Scientist: How does the starting nanobody sit on its target, eukaryotic 40S ribosomal protein S4?

Target: MARGPKKHLKRINAPSHWMIDKLGGTYAPRPSPGPHKLRDCLPLIIFLRNRLKYALNNRETIAILMQRLIKVDGKVRTDHTYPAGFMDVISIERTGENFRLVYDTKGRFMIHRITSTEATYKLCKIRRVQLGPKAIPYAVTHDGRTIRYPDPAIRVNDTIKFNLESNKIDGHISFEVGKLAMVTGGRSKGRVGVVIDREHHNGGFDIVHIKDSLDHTFATRLSNVFVIGDASGAWISLPKGKGLKLTISEERDRRRNLQNA

Starting design: QVQLQESGGGLVQPGGSLRLSCAASGTISRIYPMGWYRQAPGKERELVASIFFIDITEYAESVEGRFTISRDNVKNTLYLQMNSLKPEDTAMYYCRDNYDGSWGQGTQVTVSS

Predicted starting complex, target first:
Amino acid sequence: MARGPKKHLKRINAPSHWMIDKLGGTYAPRPSPGPHKLRDCLPLIIFLRNRLKYALNNRETIAILMQRLIKVDGKVRTDHTYPAGFMDVISIERTGENFRLVYDTKGRFMIHRITSTEATYKLCKIRRVQLGPKAIPYAVTHDGRTIRYPDPAIRVNDTIKFNLESNKIDGHISFEVGKLAMVTGGRSKGRVGVVIDREHHNGGFDIVHIKDSLDHTFATRLSNVFVIGDASGAWISLPKGKGLKLTISEERDRRRNLQNA
Amino acid sequence: QVQLQESGGGLVQPGGSLRLSCAASGTISRIYPMGWYRQAPGKERELVASIFFIDITEYAESVEGRFTISRDNVKNTLYLQMNSLKPEDTAMYYCRDNYDGSWGQGTQVTVSS
């Protein structure tokens, strides 16, 4: 018989973007099965204990969660290793705080606070469209949601505005030149800019060229592109830095200006 | 670095009560974890009570039901109400801001007849 599922995650093997001390013990929190893969997720304990610092340790984190005051995408979660991830909305009823998990330009999840109105929806990238049982069409999102009978205009790599209260699609952004996107992988992870070109390659390894508002141009694979807005702007609030990666000279100028303030 | 100053320790008879205070030099957030620790001579420092996430509290088994941790955000002060004191509670008591790891200097509690 095959062995049962792995129970442990060695601390040295934990994703670097969790920013945990590699010498602080043998193990790291192994994410439970859920909507986001181990390498891409932020377990709730990392968010509460390590990012927010609302808890000192495992025990305090579990105590907070067992009060049933933490929601992810509007559902109470009590599992301290629940694999939250990109675009998820974390809500804390007792403090009135709402957060959206988004990357900084160094590819790490930030503490990004959002309004209660913004917390009612999330953006979801369409990963695939397929036929299910009885030939019923489905769209599958980046976070594993299945949506029956999607609007035929919705294509793979498009983004939907998913209403977390009604579980309905409230809007749709097609992937195309001119749209605002955030990068979700590779060297440019966390950067935001406008799609300016797409190079088609055999085997589905298309390259997308993006220009940010500082006129910096960069490229990434289509699989790393998450459309977040249109010509009128982003459909979500952007975290501090707004996905802009400064050059060395720009960073120096920013520091000089702060000294003169 | 928040500076922490404990007070309220002293000599008390078994069965007595004391209220320890920990004054902070800056604002103490209601959300962030804080705790009281104690160290008896020759022993390791141990957690006595913690308060975190506004009003969630936890206690060491040896003090549950007798001690109460609380905080006052207006006065920026953490408290430990100690009732039904026993000789085993004799120790140096420290408060700690578990958000940034700052320790107070400690206040001595001695329970003896």
């Amino acid at each position: 018989m095959a062995r049962g599922p792995k129970k442990h995650l060695k601390r040295i093997n934990a994703p670097s973007h969790w920013m945990i001390d590699k010498l602080g013990g043998t193990y790291a929190p192994r994410p439970s099965p859920g909507p986001h893969k181990l390498r891409d997720c932020l377990p709730l304990i990392i968010f509460l204990r390590n990012r927010l610092k609302y808890a000192l340790n495992n025990r305090e984190t579990i105590a907070i969660l067992m009060q049933r005051l933490i929601k992810v995408d509007g559902k109470v979660r009590t599992d301290h290793t629940y694999p939250a991830g990109f675009m998820d909305v974390i809500s804390i009823e007792r403090t009135g705080e709402n957060f959206r998990l988004v990357y900084d330009t160094k590819g790490r999840f930030m503490i990004h606070r959002i309004t209660s109105t913004e917390a009612t929806y999330k953006l979801c990238k369409i990963r695939r469209v397929q036929l299910g049982p009885k030939a019923i069409p489905y769209a599958v999102t980046h976070d594993g949601r299945t949506i029956r009978y999607p609007d035929p205009a919705i294509r793979v790599n498009d983004t939907i505005k998913f209403n977390l209260e009604s579980n309905k699609i409230d809007g749709h952004i097609s992937f195309e030149v001119g749209k605002l996107a955030m990068v979700t992988g590779g060297r440019s992870k966390g950067r935001v800019g406008v799609v300016i070109d797409r190079e088609h390659h055999n085997g589905g390894f298309d390259i997308v060229h993006i220009k940010d508002s500082l006129d910096h141009t960069f490229a990434t694979r289509l699989s790393n592109v998450f459309v977040i807005g249109d010509a009128s702007g982003a459909w979500i609030s952007l975290p501090k830095g707004k996905g802009l990666k400064l050059t060395i000279s720009e960073e120096r100028d920013r520091r000089r200006n702060l000294q003169n303030a | 670095q928040v500076q922490l100053q404990e007070s309220g320790g002293g000599l008390v008879q078994p069965g007595g009560s004391l209220r320890l205070s920990c004054a902070a030099s800056g604002t103490i957030s209601r959300i962030y974890p804080m705790g009281w620790y104690r160290q008896a001579p020759g022993k390791e420092r141990e957690l006595v009570a913690s308060i975190f996430f506004i009003d969630i509290t936890e206690y060491a088994e040896s003090v549950e039901g007798r001690f109460t941790i609380s905080r006052d955000n207006v006065k920026n002060t953490l408290y430990l109400q100690m009732n039904s004191l026993k000789p085993e509670d004799t120790a140096m008591y420290y408060c700690r801001d578990n958000y940034d790891g700052s320790w107070g200097q400690g206040t001595q509690v001695t329970v003896s007849s």

Colleague: Every structure and binding outcome here is computed, not measured. Numbering is sequential along each chain, without an antibody scheme. In the binder's CDR2, Phe53 nestles among target Tyr54, Ile64, Leu69, Ile92 and Thr95, while Phe52 and Ile56 lie against a target helix. Binder Asp55 and Glu58 form salt bridges with target Arg94 and Arg59, respectively. CDR1 and CDR3 cover the target loop from Lys53 to Leu56.

Scientist: With that as the parent, what do p.Tyr32Thr and p.Phe53Leu do together?

Colleague: They bring a large predicted loss. In the parent, both rings touch target Tyr54, whereas the mutant cannot be placed reliably. Smaller side chains may leave this hydrophobic surface poorly covered, but neither mutation is isolated.

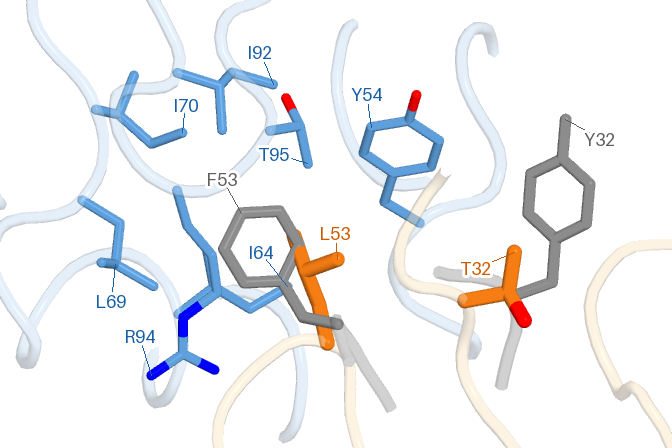
Mutations p.Tyr32Thr and p.Phe53Leu, with old side chains gray, new ones orange, and target residues including Tyr54, Ile64 and Ile92 blue. Dashes in these pictures mark polar contacts in a single prediction; the text follows the consensus of the predictions, so the two can differ.

Scientist: What about p.Ser50Tyr in CDR2?

Colleague: The predicted loss is large. Serine only grazes target Glu60, while tyrosine packs against it and forms a hydrogen bond. Binder Tyr32 also gains target Lys53, but binder Pro33 loses target Tyr54 and Ala55, and binder Phe53 loses target Thr95. The added bulk probably unsettles neighbouring contacts.

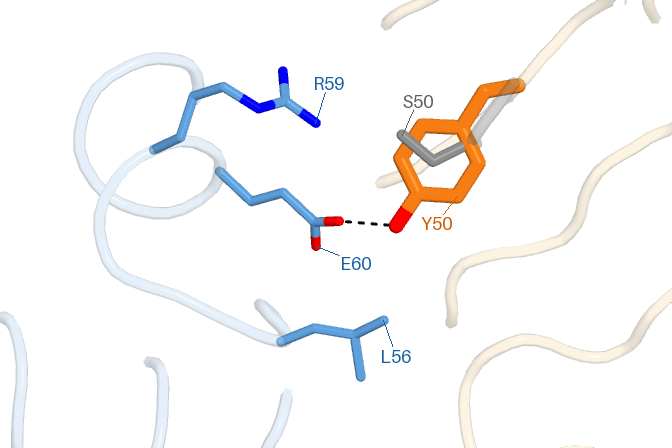
Mutation p.Ser50Tyr beside target Leu56, Arg59 and Glu60.

Scientist: And p.Phe52Arg with p.Asn98Met in CDR3?

Colleague: That mutant shows a large predicted loss. Originally, the phenylalanine rests on target Glu60, Ala63 and Ile64, and the asparagine on target Leu56. No dependable arrangement emerges afterwards. Arginine may suit that partly nonpolar patch poorly, though methionine could contribute.

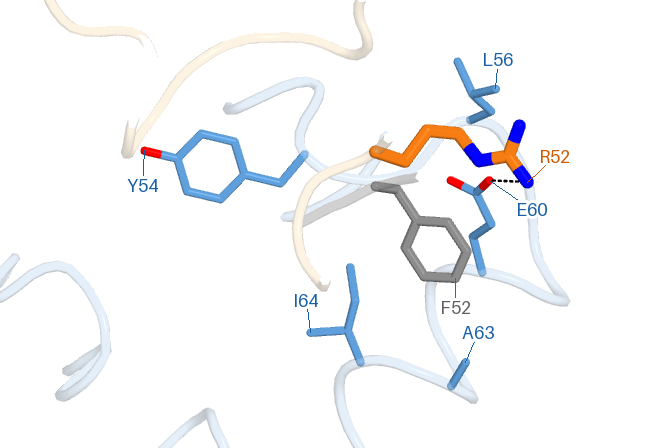
Mutation p.Phe52Arg with target Glu60, Ala63 and Ile64.

Scientist: How do p.Glu58Asp in CDR2 and p.Tyr99Lys in CDR3 fare?

Colleague: They give a predicted gain, and this mutant becomes the parent. The shorter aspartate keeps glutamate's packing and salt bridge with target Arg59, and lysine touches target Lys53 as tyrosine does. These unchanged contacts don't explain the gain or say which mutation supplies it.

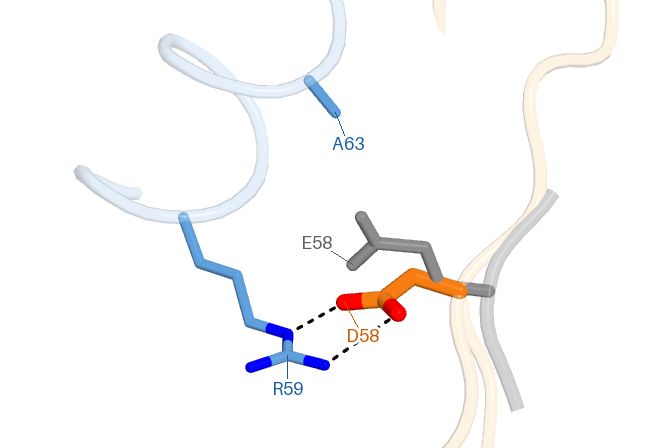
Mutation p.Glu58Asp near target Arg59 and Ala63.

Scientist: From there, what happens with p.Ser50Phe and p.Phe53Tyr?

Colleague: A large loss is predicted, and the mutant's placement is uncertain. Binder Ser50 in this parent hydrogen-bonds to target Glu60, which phenylalanine's side chain cannot do. Tyrosine would also bring a hydroxyl into the mostly nonpolar pocket around binder Phe53. Either could be costly.

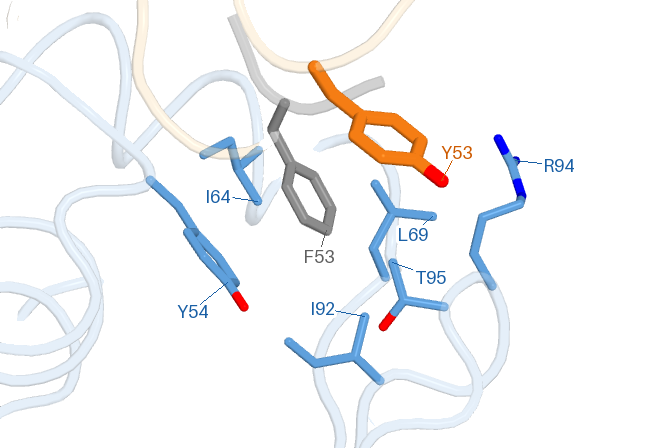
Mutation p.Phe53Tyr laid onto the parent's pose, among target Tyr54, Ile64 and Ile92.

Scientist: What does p.Pro33Ala do in CDR1?

Colleague: It causes a large predicted loss. Proline lies against target Tyr54 and Ala55; alanine meets target Leu56 instead, and binder Lys99 leaves target Lys53. Proline's ring restricts the backbone, so it may supply both packing and the loop shape this surface needs.

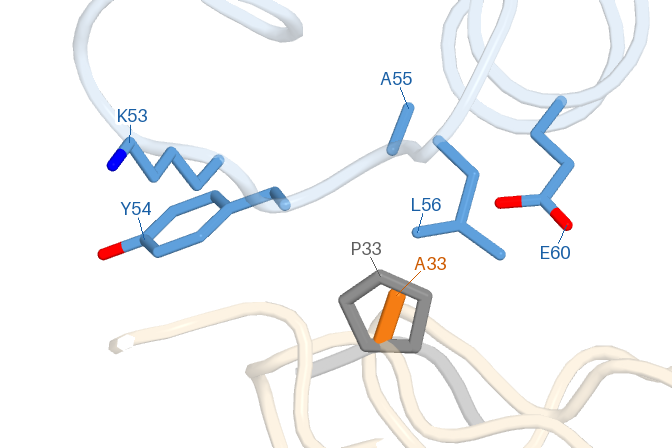
Mutation p.Pro33Ala beside target Tyr54, Ala55 and Leu56.

Scientist: And p.Ile54Leu in CDR2?

Colleague: This is a predicted gain, carried forward into the parent. Isoleucine touches only target Arg94, whereas leucine also reaches target Leu69 and Thr95. Branching farther from the backbone apparently lets an equally large hydrophobic side chain fit better.

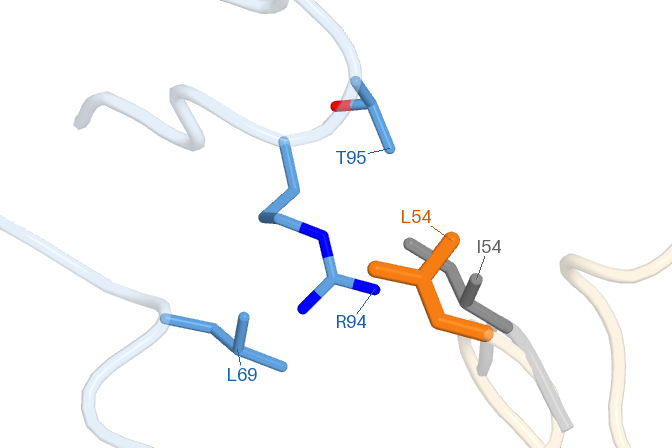
Mutation p.Ile54Leu with target Leu69, Arg94 and Thr95.

Scientist: How does p.Pro33Lys compare with that parent?

Colleague: It comes out as a large predicted loss. Proline's packing on target Tyr54 and Ala55 gives way to an unresolved binding mode. With both alanine and lysine faring badly, the ring itself seems to matter.

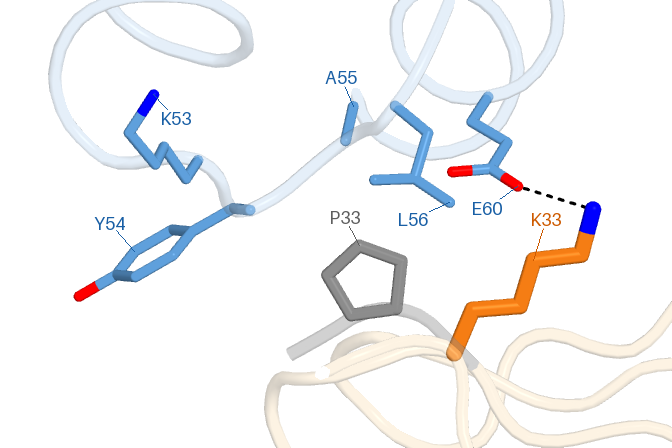
Mutation p.Pro33Lys near target Tyr54, Ala55 and Glu60.

Scientist: What about p.Ser50Phe with p.Phe53Gly?

Colleague: The pair produces a large predicted loss, with no trustworthy geometry. Glycine removes the ring that fills the pocket around target Ile64 and Ile92, and phenylalanine removes the hydroxyl that bonds to target Glu60. Both are plausible causes.

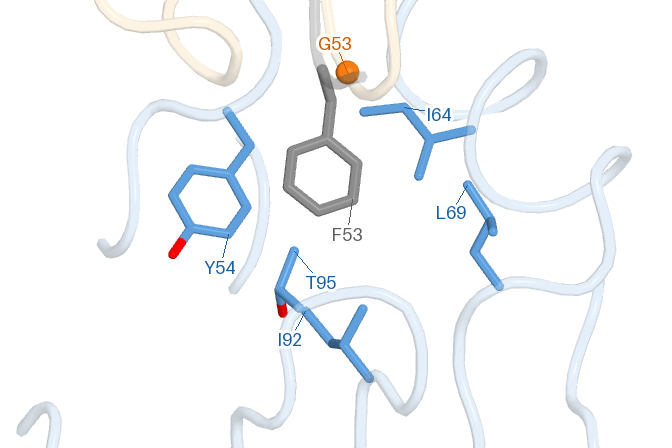
Mutation p.Phe53Gly laid onto the parent's pose, among target Tyr54, Ile64 and Ile92.

Scientist: And p.Phe53Trp with p.Ile56Arg?

Colleague: Here too the predicted loss is large. Tryptophan keeps most pocket contacts, trades target Leu69 for Arg94, and hydrogen-bonds to target Gln67. Where isoleucine rests on target Ile64 and Gln67, arginine merely brushes target Ala63 and Gln67. Despite new contacts elsewhere, binder Leu54 loses target Leu69 and Thr95, and binder Asp58 stops packing on target Arg59. The larger residues may displace CDR2.

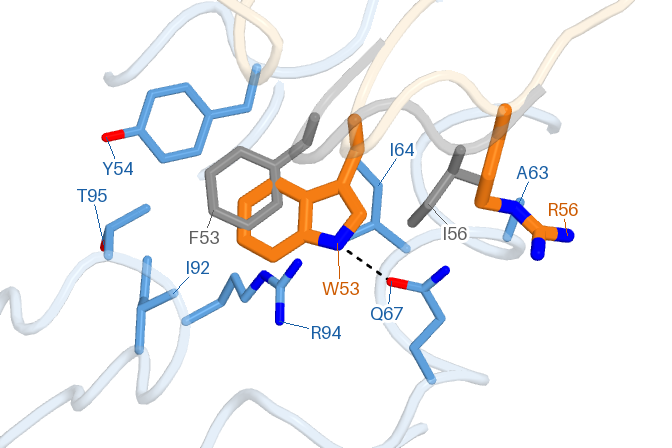
Mutations p.Phe53Trp and p.Ile56Arg with target Tyr54, Ile64 and Gln67.

Scientist: What does p.Tyr59Pro do at the end of CDR2?

Colleague: Predicted binding is essentially unchanged, and the parent stays. Tyrosine only skims target Arg59, and proline makes no lasting contact, so this position probably contributes little.

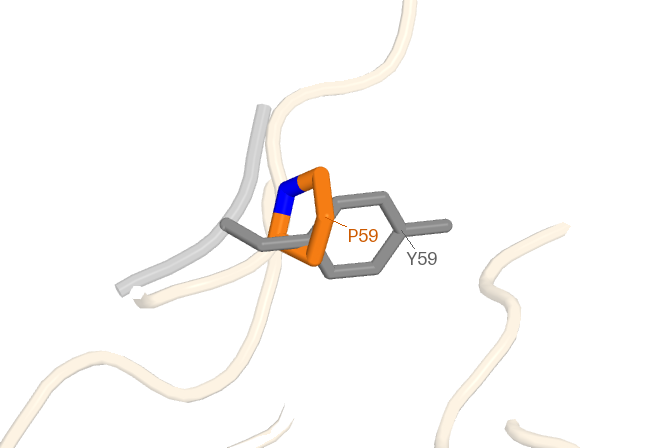
Mutation p.Tyr59Pro, with no target residue close enough to draw.

Scientist: How about p.Phe52His?

Colleague: That gives a predicted loss. Histidine keeps the packing on target Glu60 and Ile64 and adds a hydrogen bond to that glutamate's backbone. It loses target Ala63, which binder Ile56 picks up. The bond seemingly cannot compensate for a smaller, more polar ring.

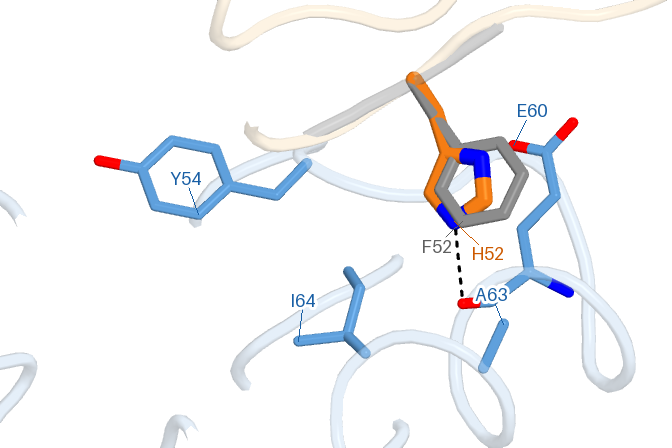
Mutation p.Phe52His beside target Glu60, Ala63 and Ile64.

Scientist: What comes of combining p.Phe52Arg and p.Phe53Ile?

Colleague: A large predicted loss follows. The parent's adjacent rings share target Ile64 and span the helix and pocket, while the mutant finds no convincing position. Losing that aromatic surface may be responsible, though the mutations' effects cannot be separated.

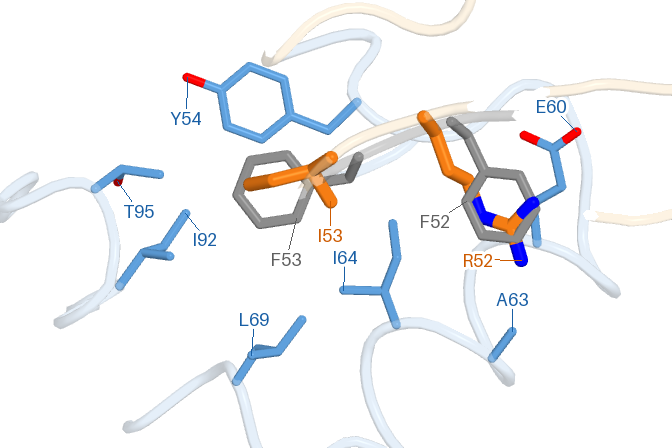
Mutations p.Phe52Arg and p.Phe53Ile with target Glu60, Ile64 and Ile92.

Scientist: And p.Pro33Met with p.Leu54Gln?

Colleague: This mutant suffers a large predicted loss, and its contacts are too uncertain to read. It gives up proline against target Tyr54 and Ala55, and puts a polar amide where leucine meets target Leu69, Arg94 and Thr95. Replacing proline might suffice, so glutamine's share is unclear.

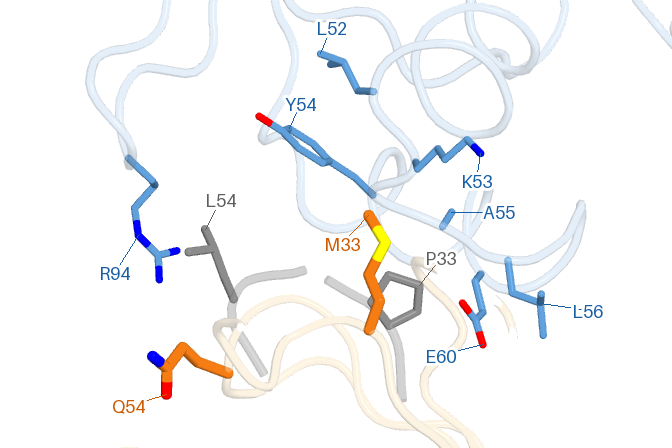
Mutations p.Pro33Met and p.Leu54Gln laid onto the parent's pose, near target Tyr54, Ala55 and Arg94.

Scientist: What about p.Leu54Glu with p.Ile56Arg?

Colleague: The result is a large predicted loss. Glutamate forms a salt bridge with target Arg94 but lacks leucine's contacts with target Leu69 and Thr95. Arginine keeps target Gln67 but loses Ile64. Elsewhere, packing is gained on target Leu56 and Thr95 and lost on target Arg59 and Lys53. The new charge pair apparently cannot replace hydrophobic fit.

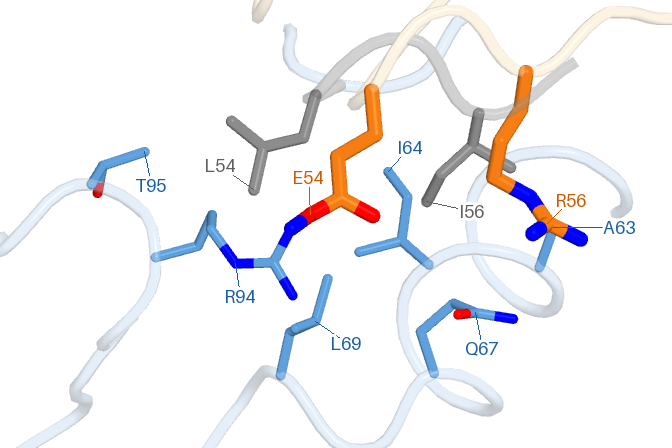
Mutations p.Leu54Glu and p.Ile56Arg with target Ile64, Gln67 and Arg94.

Scientist: How do p.Pro33His and p.Ile56Met fare?

Colleague: They amount to a large predicted loss. Histidine keeps target Ala55, exchanges target Tyr54 for Leu56, and hydrogen-bonds to target Glu60, while binder Asn98 loses target Leu56. Methionine retains target Ile64 and Gln67 and adds Ala63. The other proline mutants make histidine the likelier cause, without proving it.

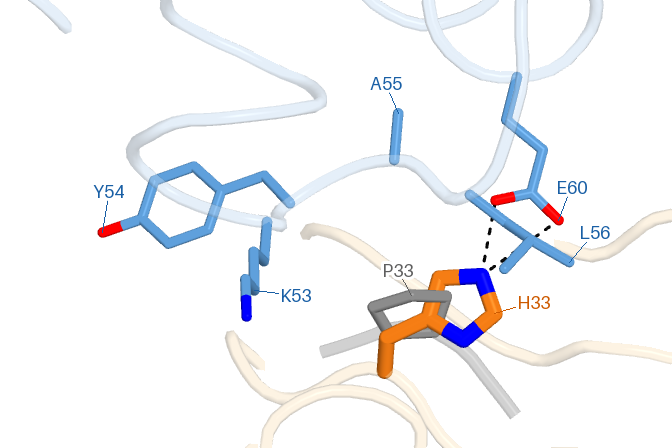
Mutation p.Pro33His beside target Ala55, Leu56 and Glu60.

Scientist: Which design is best overall?

Colleague: The one carrying p.Ile54Leu, p.Glu58Asp and p.Tyr99Lys, a large predicted gain over the start, with a confidently modelled interface.

Final design: QVQLQESGGGLVQPGGSLRLSCAASGTISRIYPMGWYRQAPGKERELVASIFFLDITDYAESVEGRFTISRDNVKNTLYLQMNSLKPEDTAMYYCRDNKDGSWGQGTQVTVSS

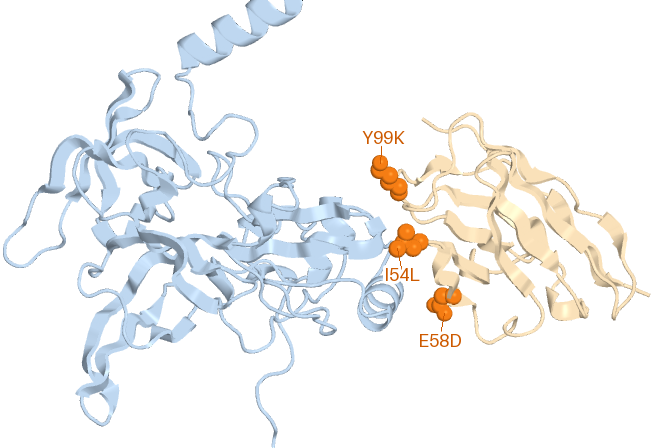
The whole final complex, with the target pale blue, the binder pale orange, and side chains that differ from the start as orange spheres.

Scientist: So what does this target want from a binder?

Colleague: The predictions favor a closely fitted, hydrophobic CDR2. That means binder Phe52 against target Glu60, Ala63 and Ile64; binder Phe53 in the neighbouring pocket; binder Leu54 across target Leu69, Arg94 and Thr95; and binder Ile56 on target Ile64 and Gln67. The evidence for binder positions 53 and 56 comes only from paired mutations.

Around that core, they favor binder Pro33 against the target loop, a small serine at binder position 50 to bond with target Glu60, and binder Asp58, which pairs with target Arg59, together with binder Lys99. They disfavor replacing the proline, enlarging the serine, or putting charged or polar side chains into the core. An extra hydrogen bond or salt bridge is not expected to help here when it costs existing packing.